Nanobody substitutions against a helix-turn-helix protein from Akkermansia glycaniphila

Target sequence: MEQKRIGLNIIGENLRRIRKSKKWTQTALIAHCQIMGWQLSRESLAKVETGLRRVNDAEVCLFAKVLRCPIDALMEGADEFLLAVARHGPDVS

Starting nanobody, numbered sequentially along the chain: QVQLQESGGGLVQAGGSLRLSCAASGNTDDLGRMGWYRQAPGKEREFVAAINFNGFVAYADSVKGRFTISRDNAKNTVYLQMNSLKPEDTAVYYCASRFRKYWGQGTQVTVSS

This is the structural model for those sequences.
């Protein structure tokens, strides 16, 4: 119960916001990822955006490259969630 | 753009409870994460609690277990249920939206011993 109230990443809300600002569907973002050689499924992307999947530092960089945005844009406003996400126990990707 | 209005503050004795509300109006289509911050006289504004659109929450250590943040997206309203209040919780409480871009005017909470 309580684990569902704490997200597994700090970028998902920003990722979704930036993707939608470019008027991209999740499928469009996935297509750009695949062009870069990154085989990210739409299901995995959906979990990232909703905070249900952890994201490693390399993946943060790849998302920034795909979206052509600064890494800082993905991290914006995350300060309040850093400890909650960092302290949250093991998860599945 | 977005206007935030806090309510529910007041005077309460230590150990008591209050429920703060923050109603958003204007262009509320993308409120994003919302949060509560507080500022006591002579101190810097500090984080209290935040909730994102998906309902995930974060709390300052000083309020964890005593305060509960929630949101009603249909009413564009965020709540802060404050239990087991202490004199140290005395402050002006501010609601903020979308990465602290929009702020309310604040509501005073005073906890007497």
């Amino acid at each position: 119960m309580e684990q569902k109230r704490i997200g597994l990443n700090i970028i998902g809300e920003n990722l979704r916001r930036i993707r939608k600002s470019k008027k991209w569907t999740q499928t469009a973002l996935i297509a750009h990822c695949q062009i870069m050689g990154w085989q990210l499924s739409r299901e995995s992307l959906a979990k990232v955006e909703t905070g249900l999947r952890r994201v490693n530092d390399a993946e943060v960089c790849l998302f920034a490259k795909v979206l052509r945005c600064p890494i800082d844009a993905l991290m914006e406003g995350a300060d309040e969630f850093l400890l909650a996400v960092a302290r949250h126990g093991p998860d599945v990707s | 753009q977005v206007q935030l209005q806090e309510s529910g503050g007041g005077l309460v004795q230590a150990g008591g409870s209050l429920r703060l509300s923050c109603a958003a109006s204007g262009n509320t289509d993308d409120l994003g994460r919302m949060g509560w911050y507080r500022q006591a006289p002579g101190k810097e504004r500090e984080f209290v609690a935040a909730i994102n659109f998906n309902g995930f929450v974060a709390y300052a250590d000083s309020v964890k277990g005593r305060f509960t943040i929630s949101r009603d997206n249909a009413k564009n309203t965020v709540y802060l249920q404050m239990n087991s209040l202490k004199p140290e919780d005395t402050a002006v409480y501010y609601c903020a939206s979308r990465f602290r871009k929009y702020w309310g005017q604040g509501t005073q909470v005073t906890v007497s011993s």

All structures and outcomes described here were computed, and none was measured in an experiment.

1. The first candidate carried Phe53Leu/Phe99Arg. Phe53 in CDR2 had grazed target Glu13, while Phe99 in CDR3 lay against target Asn14, Arg17, Glu76 and Gly77. The pair was predicted to improve binding and became the reference. Leu53 rested on Glu13 and hydrogen-bonded to it through the backbone. Arg99 kept contact with Glu76 and Arg17, despite sharing the latter's charge. A closer fit at Glu13 may have helped, though neither substitution was tested alone.

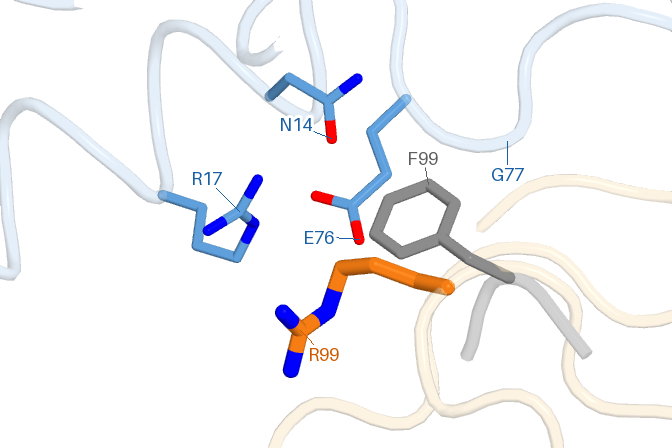
Phe99Arg near target Asn14, Arg17, Glu76 and Gly77, with the old side chain gray, the new one orange and target residues blue. Here and below, any dashes link polar atoms that lie close in one sampled model; a bond that most other predictions lack is treated as absent in the text.

2. Gly32Asn/Asn52Tyr/Phe56Leu/Ala58Tyr altered CDR1 and CDR2. On the target, Gly32 had brushed Glu13, Asn52 had touched Glu13 and Phe81, Phe56 had covered Arg5, Ile6, Gly7 and Gly51, and Ala58 had met Phe81. This candidate was predicted to impair binding severely and was dropped. No reliable pose emerged, so crowding of Phe81 by the tyrosines was only a possible explanation.

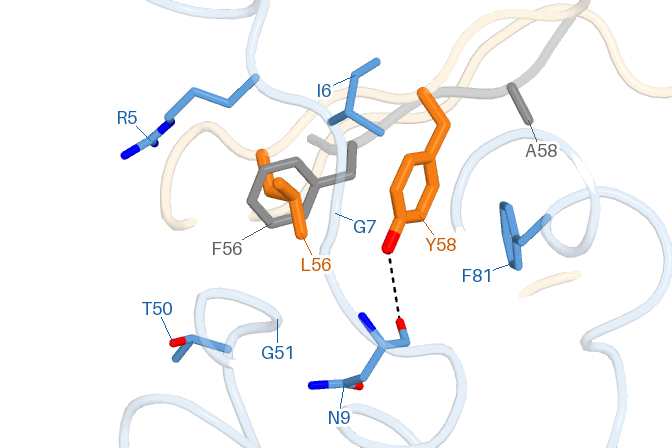
Phe56Leu/Ala58Tyr with target Arg5, Ile6, Gly7, Gly51 and Phe81.

3. Next came Asp29Asn/Ile51Val/Asn52Arg/Phe56Leu. Asp29 in CDR1 had no stable target contact, Ile51 only skimmed target Phe81, and Asn52 and Phe56 sat as before. Predicted to improve binding, all four substitutions were carried forward. The pose shifted: Asn29 reached target Lys20, Val51 remained marginal, and Leu56 lay on target Gly7 and Phe81. Arg52 touched Phe81, hydrogen-bonded to the target Ile10 backbone and took over a salt bridge to Glu13 from binder Arg33, which now paired with target Glu80. Arginine's reach and charge plausibly suited this acidic surface, but the credit could not be divided.

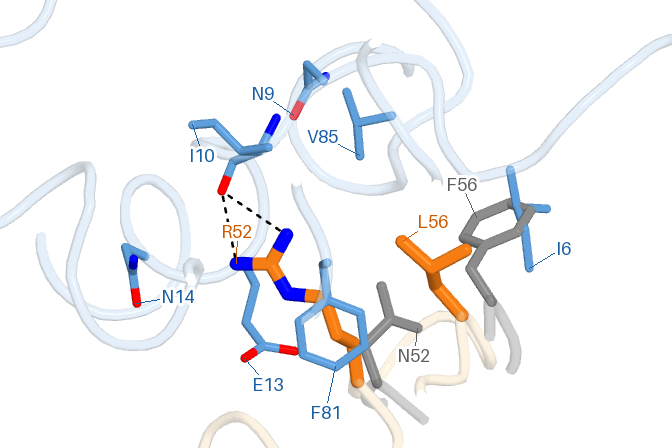
Phe56Leu/Asn52Arg with target Ile6, Ile10, Glu13 and Phe81.

4. Asn29Ser/Leu53Phe replaced the residues lying against target Lys20 and Glu13, respectively. The combination was predicted to impair binding, and the reference stood. Ser29 found no lasting partner, Phe53 kept the backbone hydrogen bond to Glu13 without the close packing, and binder Arg33 lost target Gly77. Serine may have been too short, or the rigid ring a poorer fit than leucine.

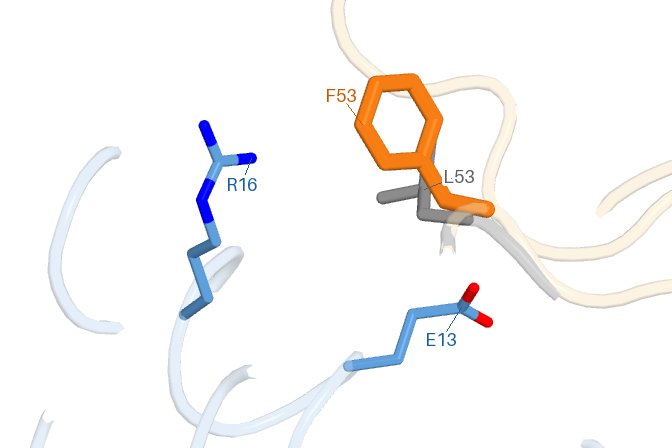
Leu53Phe beside target Glu13 and Arg16.

5. In Asn29Gly/Arg52Tyr, the outgoing asparagine had touched target Lys20, and the arginine had engaged target Ile10, Glu13 and Phe81. The candidate was predicted to impair binding greatly and was set aside. It could not be placed on the target with confidence. Tyr52 had also appeared in candidate 2, suggesting that a bulky ring fitted badly here, although it was never tried alone.

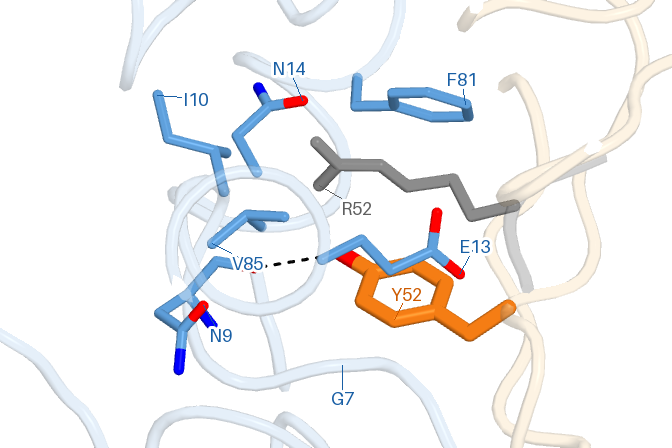
Arg52Tyr among target Asn9, Ile10, Glu13 and Phe81.

6. Val57Leu/Arg99Gly changed a CDR2 valine that had only light contact with target Phe81 and an arginine that now touched target Gly77 and formed a salt bridge with Asp79. Together they were predicted to improve binding, giving a new reference. Leu57 lay against target Gln3, and the backbones of both Leu57 and binder Gly55 hydrogen-bonded to that residue. Gly99 hardly reached Gly77, and binder Arg52 lost its Glu13 salt bridge. The new hold on Gln3, the reduced bulk at 99, or both apparently outweighed the lost charge pairs.

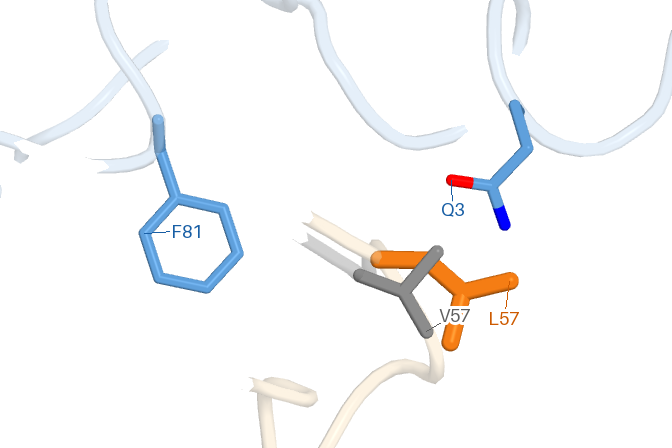
Val57Leu with target Gln3 and Phe81.

7. Ala58Leu/Gly99Glu enlarged two small residues, the alanine against target Glu80 and Phe81 and the glycine just within reach of target Gly77. The pair was predicted to impair binding sharply and was not kept. Without a dependable pose the cause remained uncertain. Leucine may have crowded Phe81, and glutamate may have been repelled by target Asp79 and Glu80.

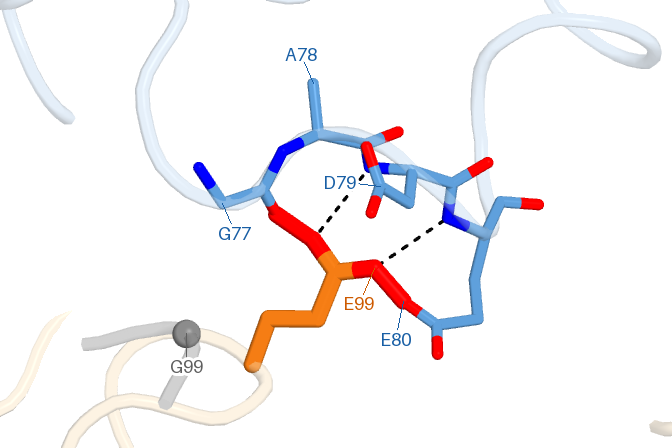
Gly99Glu near target Gly77, Ala78, Asp79 and Glu80.

8. Leu31Ile changed a CDR1 residue with no consistent target contact. It was predicted to improve binding and joined the reference. Ile31 also stayed clear of the target, but binder Asn29 now lay against target Arg17 and hydrogen-bonded to its backbone. Binder Arg52 let go of target Ile10 and Glu13 and bonded to the Ile6 backbone. The effect seemed indirect, perhaps because the β-branched side chain reshaped the loop.

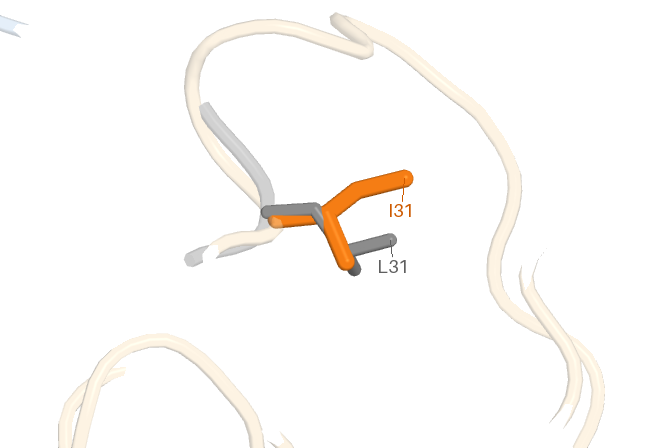
Leu31Ile, with no target residue close enough to draw.

9. Arg33Pro/Arg52Asn removed two arginines that touched target Phe81. Arg33 in CDR1 had also formed a salt bridge and a backbone hydrogen bond with target Glu13 and bonded to the Gly77 backbone, while Arg52 had bonded to the backbone of target Ile6 and Asn9. Their replacement was predicted to impair binding and was rejected. Pro33 retained only Phe81, Asn52 touched Glu13 and Phe81, and binder Asn54 lost Ile6. The shorter, uncharged residues probably could not maintain the polar network.

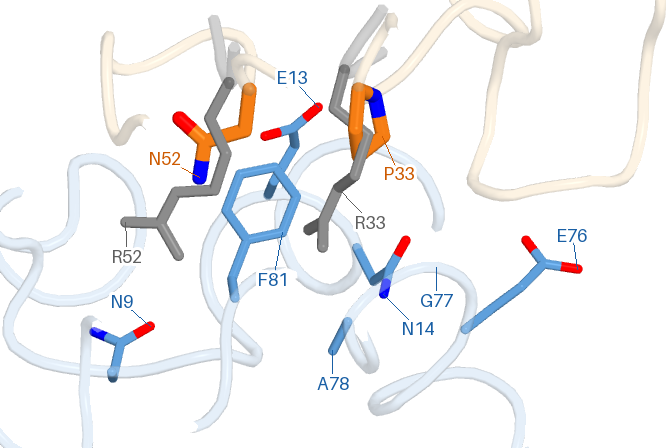
Arg33Pro/Arg52Asn with target Asn9, Glu13, Gly77 and Phe81.

10. Leu53Lys/Asn54Leu altered neighbors in CDR2. Leu53 had rested on target Glu13, and Asn54 had touched target Ile6 and hydrogen-bonded to the backbone of Ile6 and Thr50. This candidate was predicted to impair binding heavily, so the reference was retained. Lys53 kept the backbone bond to Glu13 but formed no salt bridge, and Leu54 merely lay against Thr50. Leucine's side chain cannot hydrogen-bond, which likely contributed.

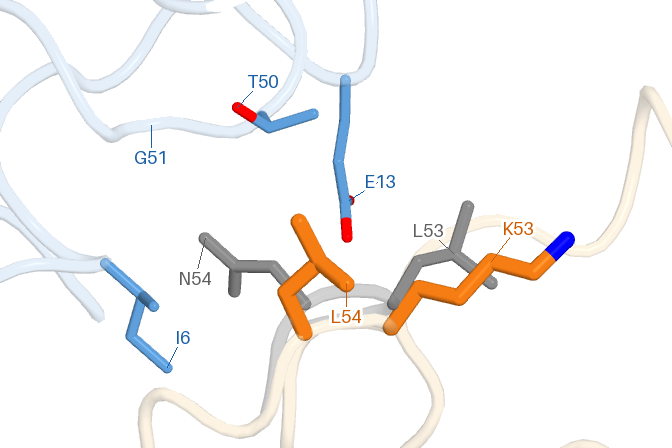
Asn54Leu/Leu53Lys with target Ile6, Glu13, Thr50 and Gly51.

11. Val51Ile restored the starting residue where valine had only skimmed target Phe81. It was predicted to leave binding essentially unchanged, and Val51 stayed. Isoleucine made the same faint contact, so its extra carbon apparently added nothing to the interface.

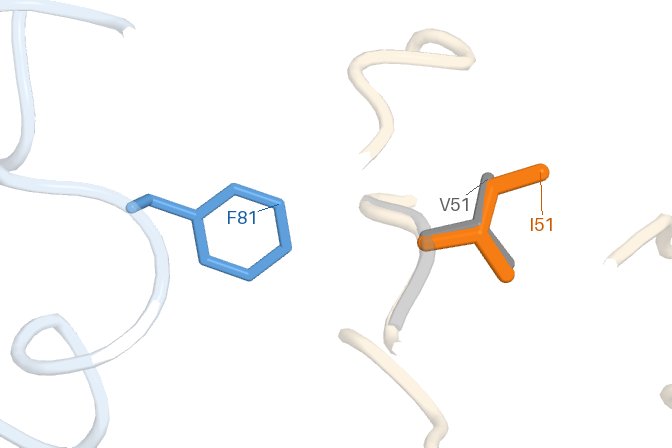
Val51Ile near target Phe81.

12. Arg33Tyr/Leu56Pro replaced the arginine spanning target Glu13, Gly77 and Phe81 and the leucine that by now touched target Gln3, Ile6, Gly7, Phe81 and Ala84. The two were predicted to impair binding substantially and were discarded. Tyr33 kept its backbone bond to Glu13 and still lay on Gly77 and Phe81, but the salt bridge passed to binder Arg52 and the Gly77 hydrogen bond vanished. Pro56 reached only Gly7 and Phe81. Lost charge at 33 and thinner packing at 56 were both plausible causes.

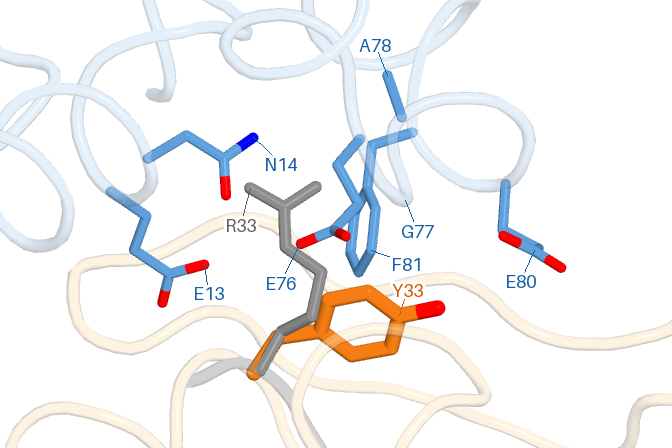
Arg33Tyr with target Glu13, Gly77, Glu80 and Phe81.

13. Gly99Lys added a long, positive side chain where glycine had scarcely met target Gly77. Alone, it was predicted to impair binding severely, and Gly99 remained. Lys99 formed salt bridges with target Asp79 and Glu80, but binder Arg33 lost its salt bridge to target Glu13 and paired with Glu80, while binder Asn29 lost its packing against target Arg17. The new charge pairs seemed to cost more useful contacts elsewhere, consistent with the earlier gain when Arg99 was removed.

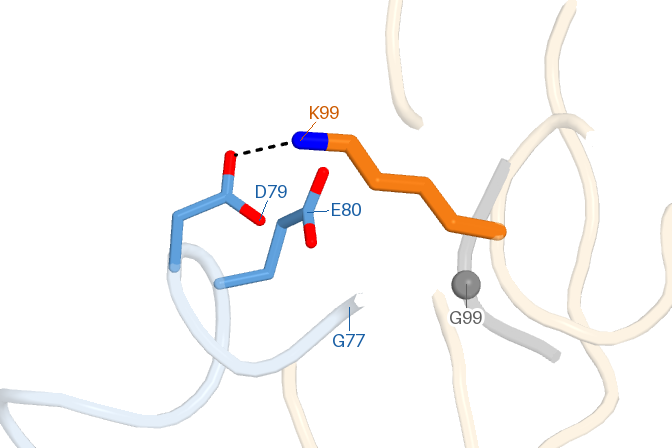
Gly99Lys with target Gly77, Asp79 and Glu80.

14. Leu57Phe exchanged the residue that touched target Gln3 and bonded to it through the backbone. Predicted binding was about the same, and the reference kept Leu57. Phe57 reproduced both interactions, suggesting that either large hydrophobic side chain could serve.

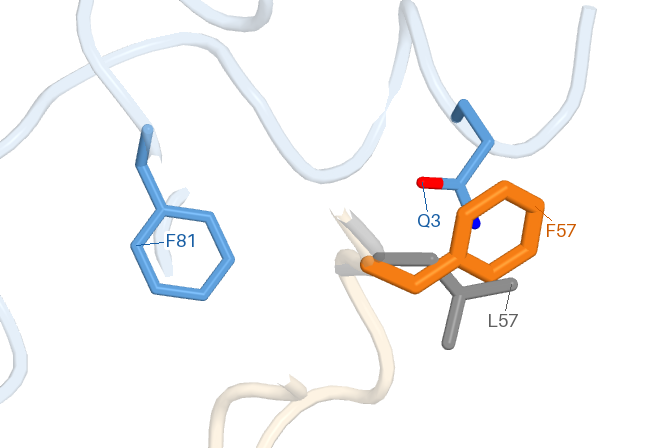
Leu57Phe with target Gln3 and Phe81.

15. Ala58Met lengthened the CDR2 side chain facing target Phe81. This single substitution was predicted to impair binding greatly and was not adopted. Met58 still touched Phe81, but binder Arg33 lost its packing against target Glu13 and Gly77, and binder Arg52 lost its bond to target Ile6. The added bulk probably wedged the surfaces apart.

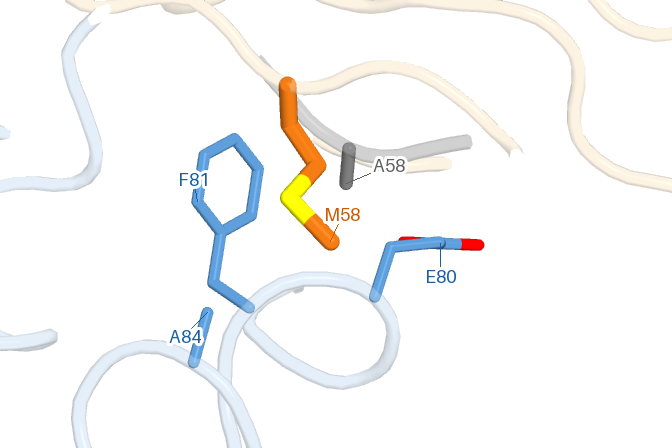
Ala58Met with target Glu80, Phe81 and Ala84.

16. Leu57Val/Ala58His changed the leucine on target Gln3 and the alanine on target Phe81. The candidate was predicted to impair binding sharply and went no further. Val57 lost Gln3 and only brushed target Arg5. His58 touched Phe81 and hydrogen-bonded to the target Glu80 backbone, yet binder Arg33 and Arg52 lost the same contacts as with Met58. Crowding at 58 was again likely, perhaps compounded by the loss of Gln3.

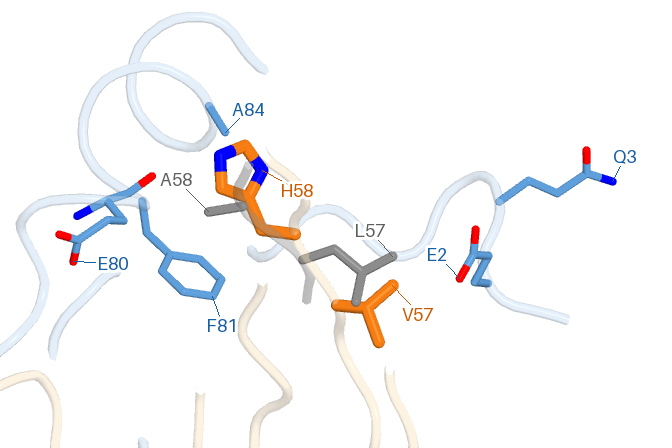
Ala58His/Leu57Val with target Gln3, Glu80, Phe81 and Ala84.

17. Leu53Val/Asn54Gly/Arg98Asn/Arg100Lys spanned CDR2 and CDR3. On the target, Leu53 had engaged Glu13, Asn54 had bonded to Ile6 and Thr50, Arg98 had lain against Arg17 while pairing with Glu76, and Arg100 had paired with Glu80. The set was predicted to impair binding heavily and was dropped. Val53 and Asn98 still touched Glu13 and Arg17, respectively, while Gly54 and Lys100 made only glancing contact. The hydrogen bonds and salt bridges at these positions were gone, which probably explained the decline without singling out one substitution.

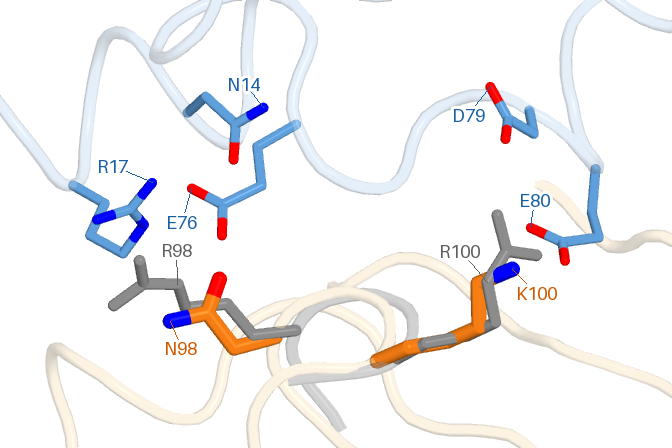
Arg98Asn/Arg100Lys with target Arg17, Glu76, Asp79 and Glu80.

18. Asn54Tyr put an aromatic ring in place of the amide bonded to the backbone of target Ile6 and Thr50. It was predicted to impair binding by a wide margin, leaving the reference as it was. Tyr54 touched Thr50 and hydrogen-bonded to target Arg16, but the original bonds disappeared, and binder Gly55 and Leu56 lost target Gln3. A compact amide seemed necessary to seat this part of CDR2.

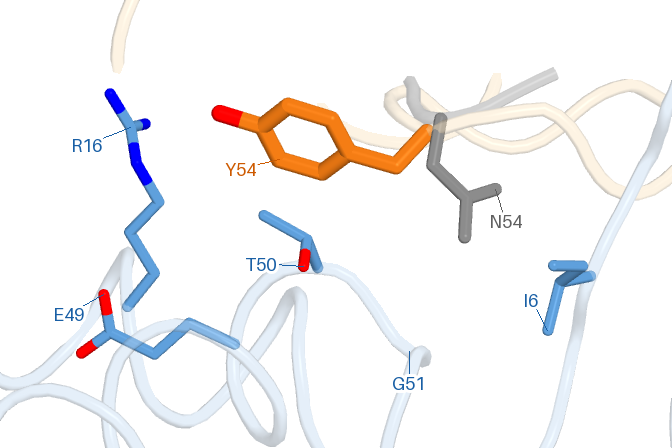
Asn54Tyr with target Ile6, Arg16 and Thr50.

19. Arg98Asn alone replaced the arginine that lay against target Arg17 and formed a salt bridge with Glu76. The substitution was predicted to impair binding and was not kept. Asn98 only grazed target Arg17 and Gly77, and binder Asn29 lost its packing against Arg17. The Glu76 pairing and the longer side chain apparently outweighed any repulsion between the arginines.

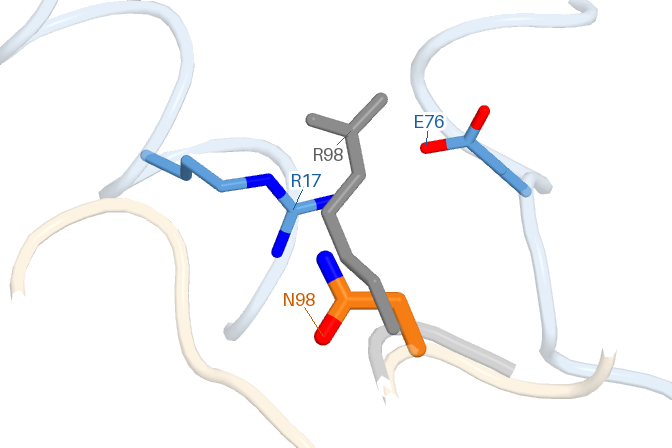
Arg98Asn with target Arg17 and Glu76.

Candidate 8 was the best overall and was predicted to improve binding greatly over the starting nanobody, with a confidently modelled interface. It carried Asp29Asn/Leu31Ile/Ile51Val/Asn52Arg/Phe53Leu/Phe56Leu/Val57Leu/Phe99Gly.

Final sequence: QVQLQESGGGLVQAGGSLRLSCAASGNTNDIGRMGWYRQAPGKEREFVAAVRLNGLLAYADSVKGRFTISRDNAKNTVYLQMNSLKPEDTAVYYCASRGRKYWGQGTQVTVSS

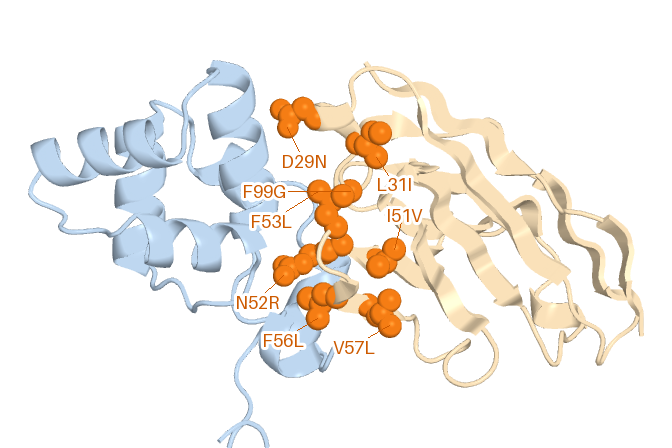
The final complex, with the target pale blue, the binder pale orange and side chains that differ from the start as orange spheres.

The predictions favored a binder that surrounded the helical target residue Phe81, using Ala50, Leu56, Ala58 and the stems of Arg33 and Arg52. Arginines at binder positions 33, 98 and 100 paired with target Glu13, Glu76 and Glu80, respectively, and framework Tyr37 and Phe47 also met Glu80. Exposed target backbone was best served by hydrogen-bond donors: Arg52 for Ile6 and Asn9, Asn54 for Ile6 and Thr50, and Asn29 for Arg17. Leucine suited position 53 against target Glu13, leucine or phenylalanine suited 57 against target Gln3, and Ile31 appeared to help indirectly. Position 51 accepted valine or isoleucine.

The clearest things to avoid in the binder, according to the predictions, were side chains larger than alanine at 58, replacement of Asn54, lysine in place of Gly99 and loss of Arg98. Tyr52, Glu99 and replacements of Arg33 also fared poorly, though only in combinations. A new salt bridge or hydrogen bond was not favored when it displaced the contacts already holding the interface.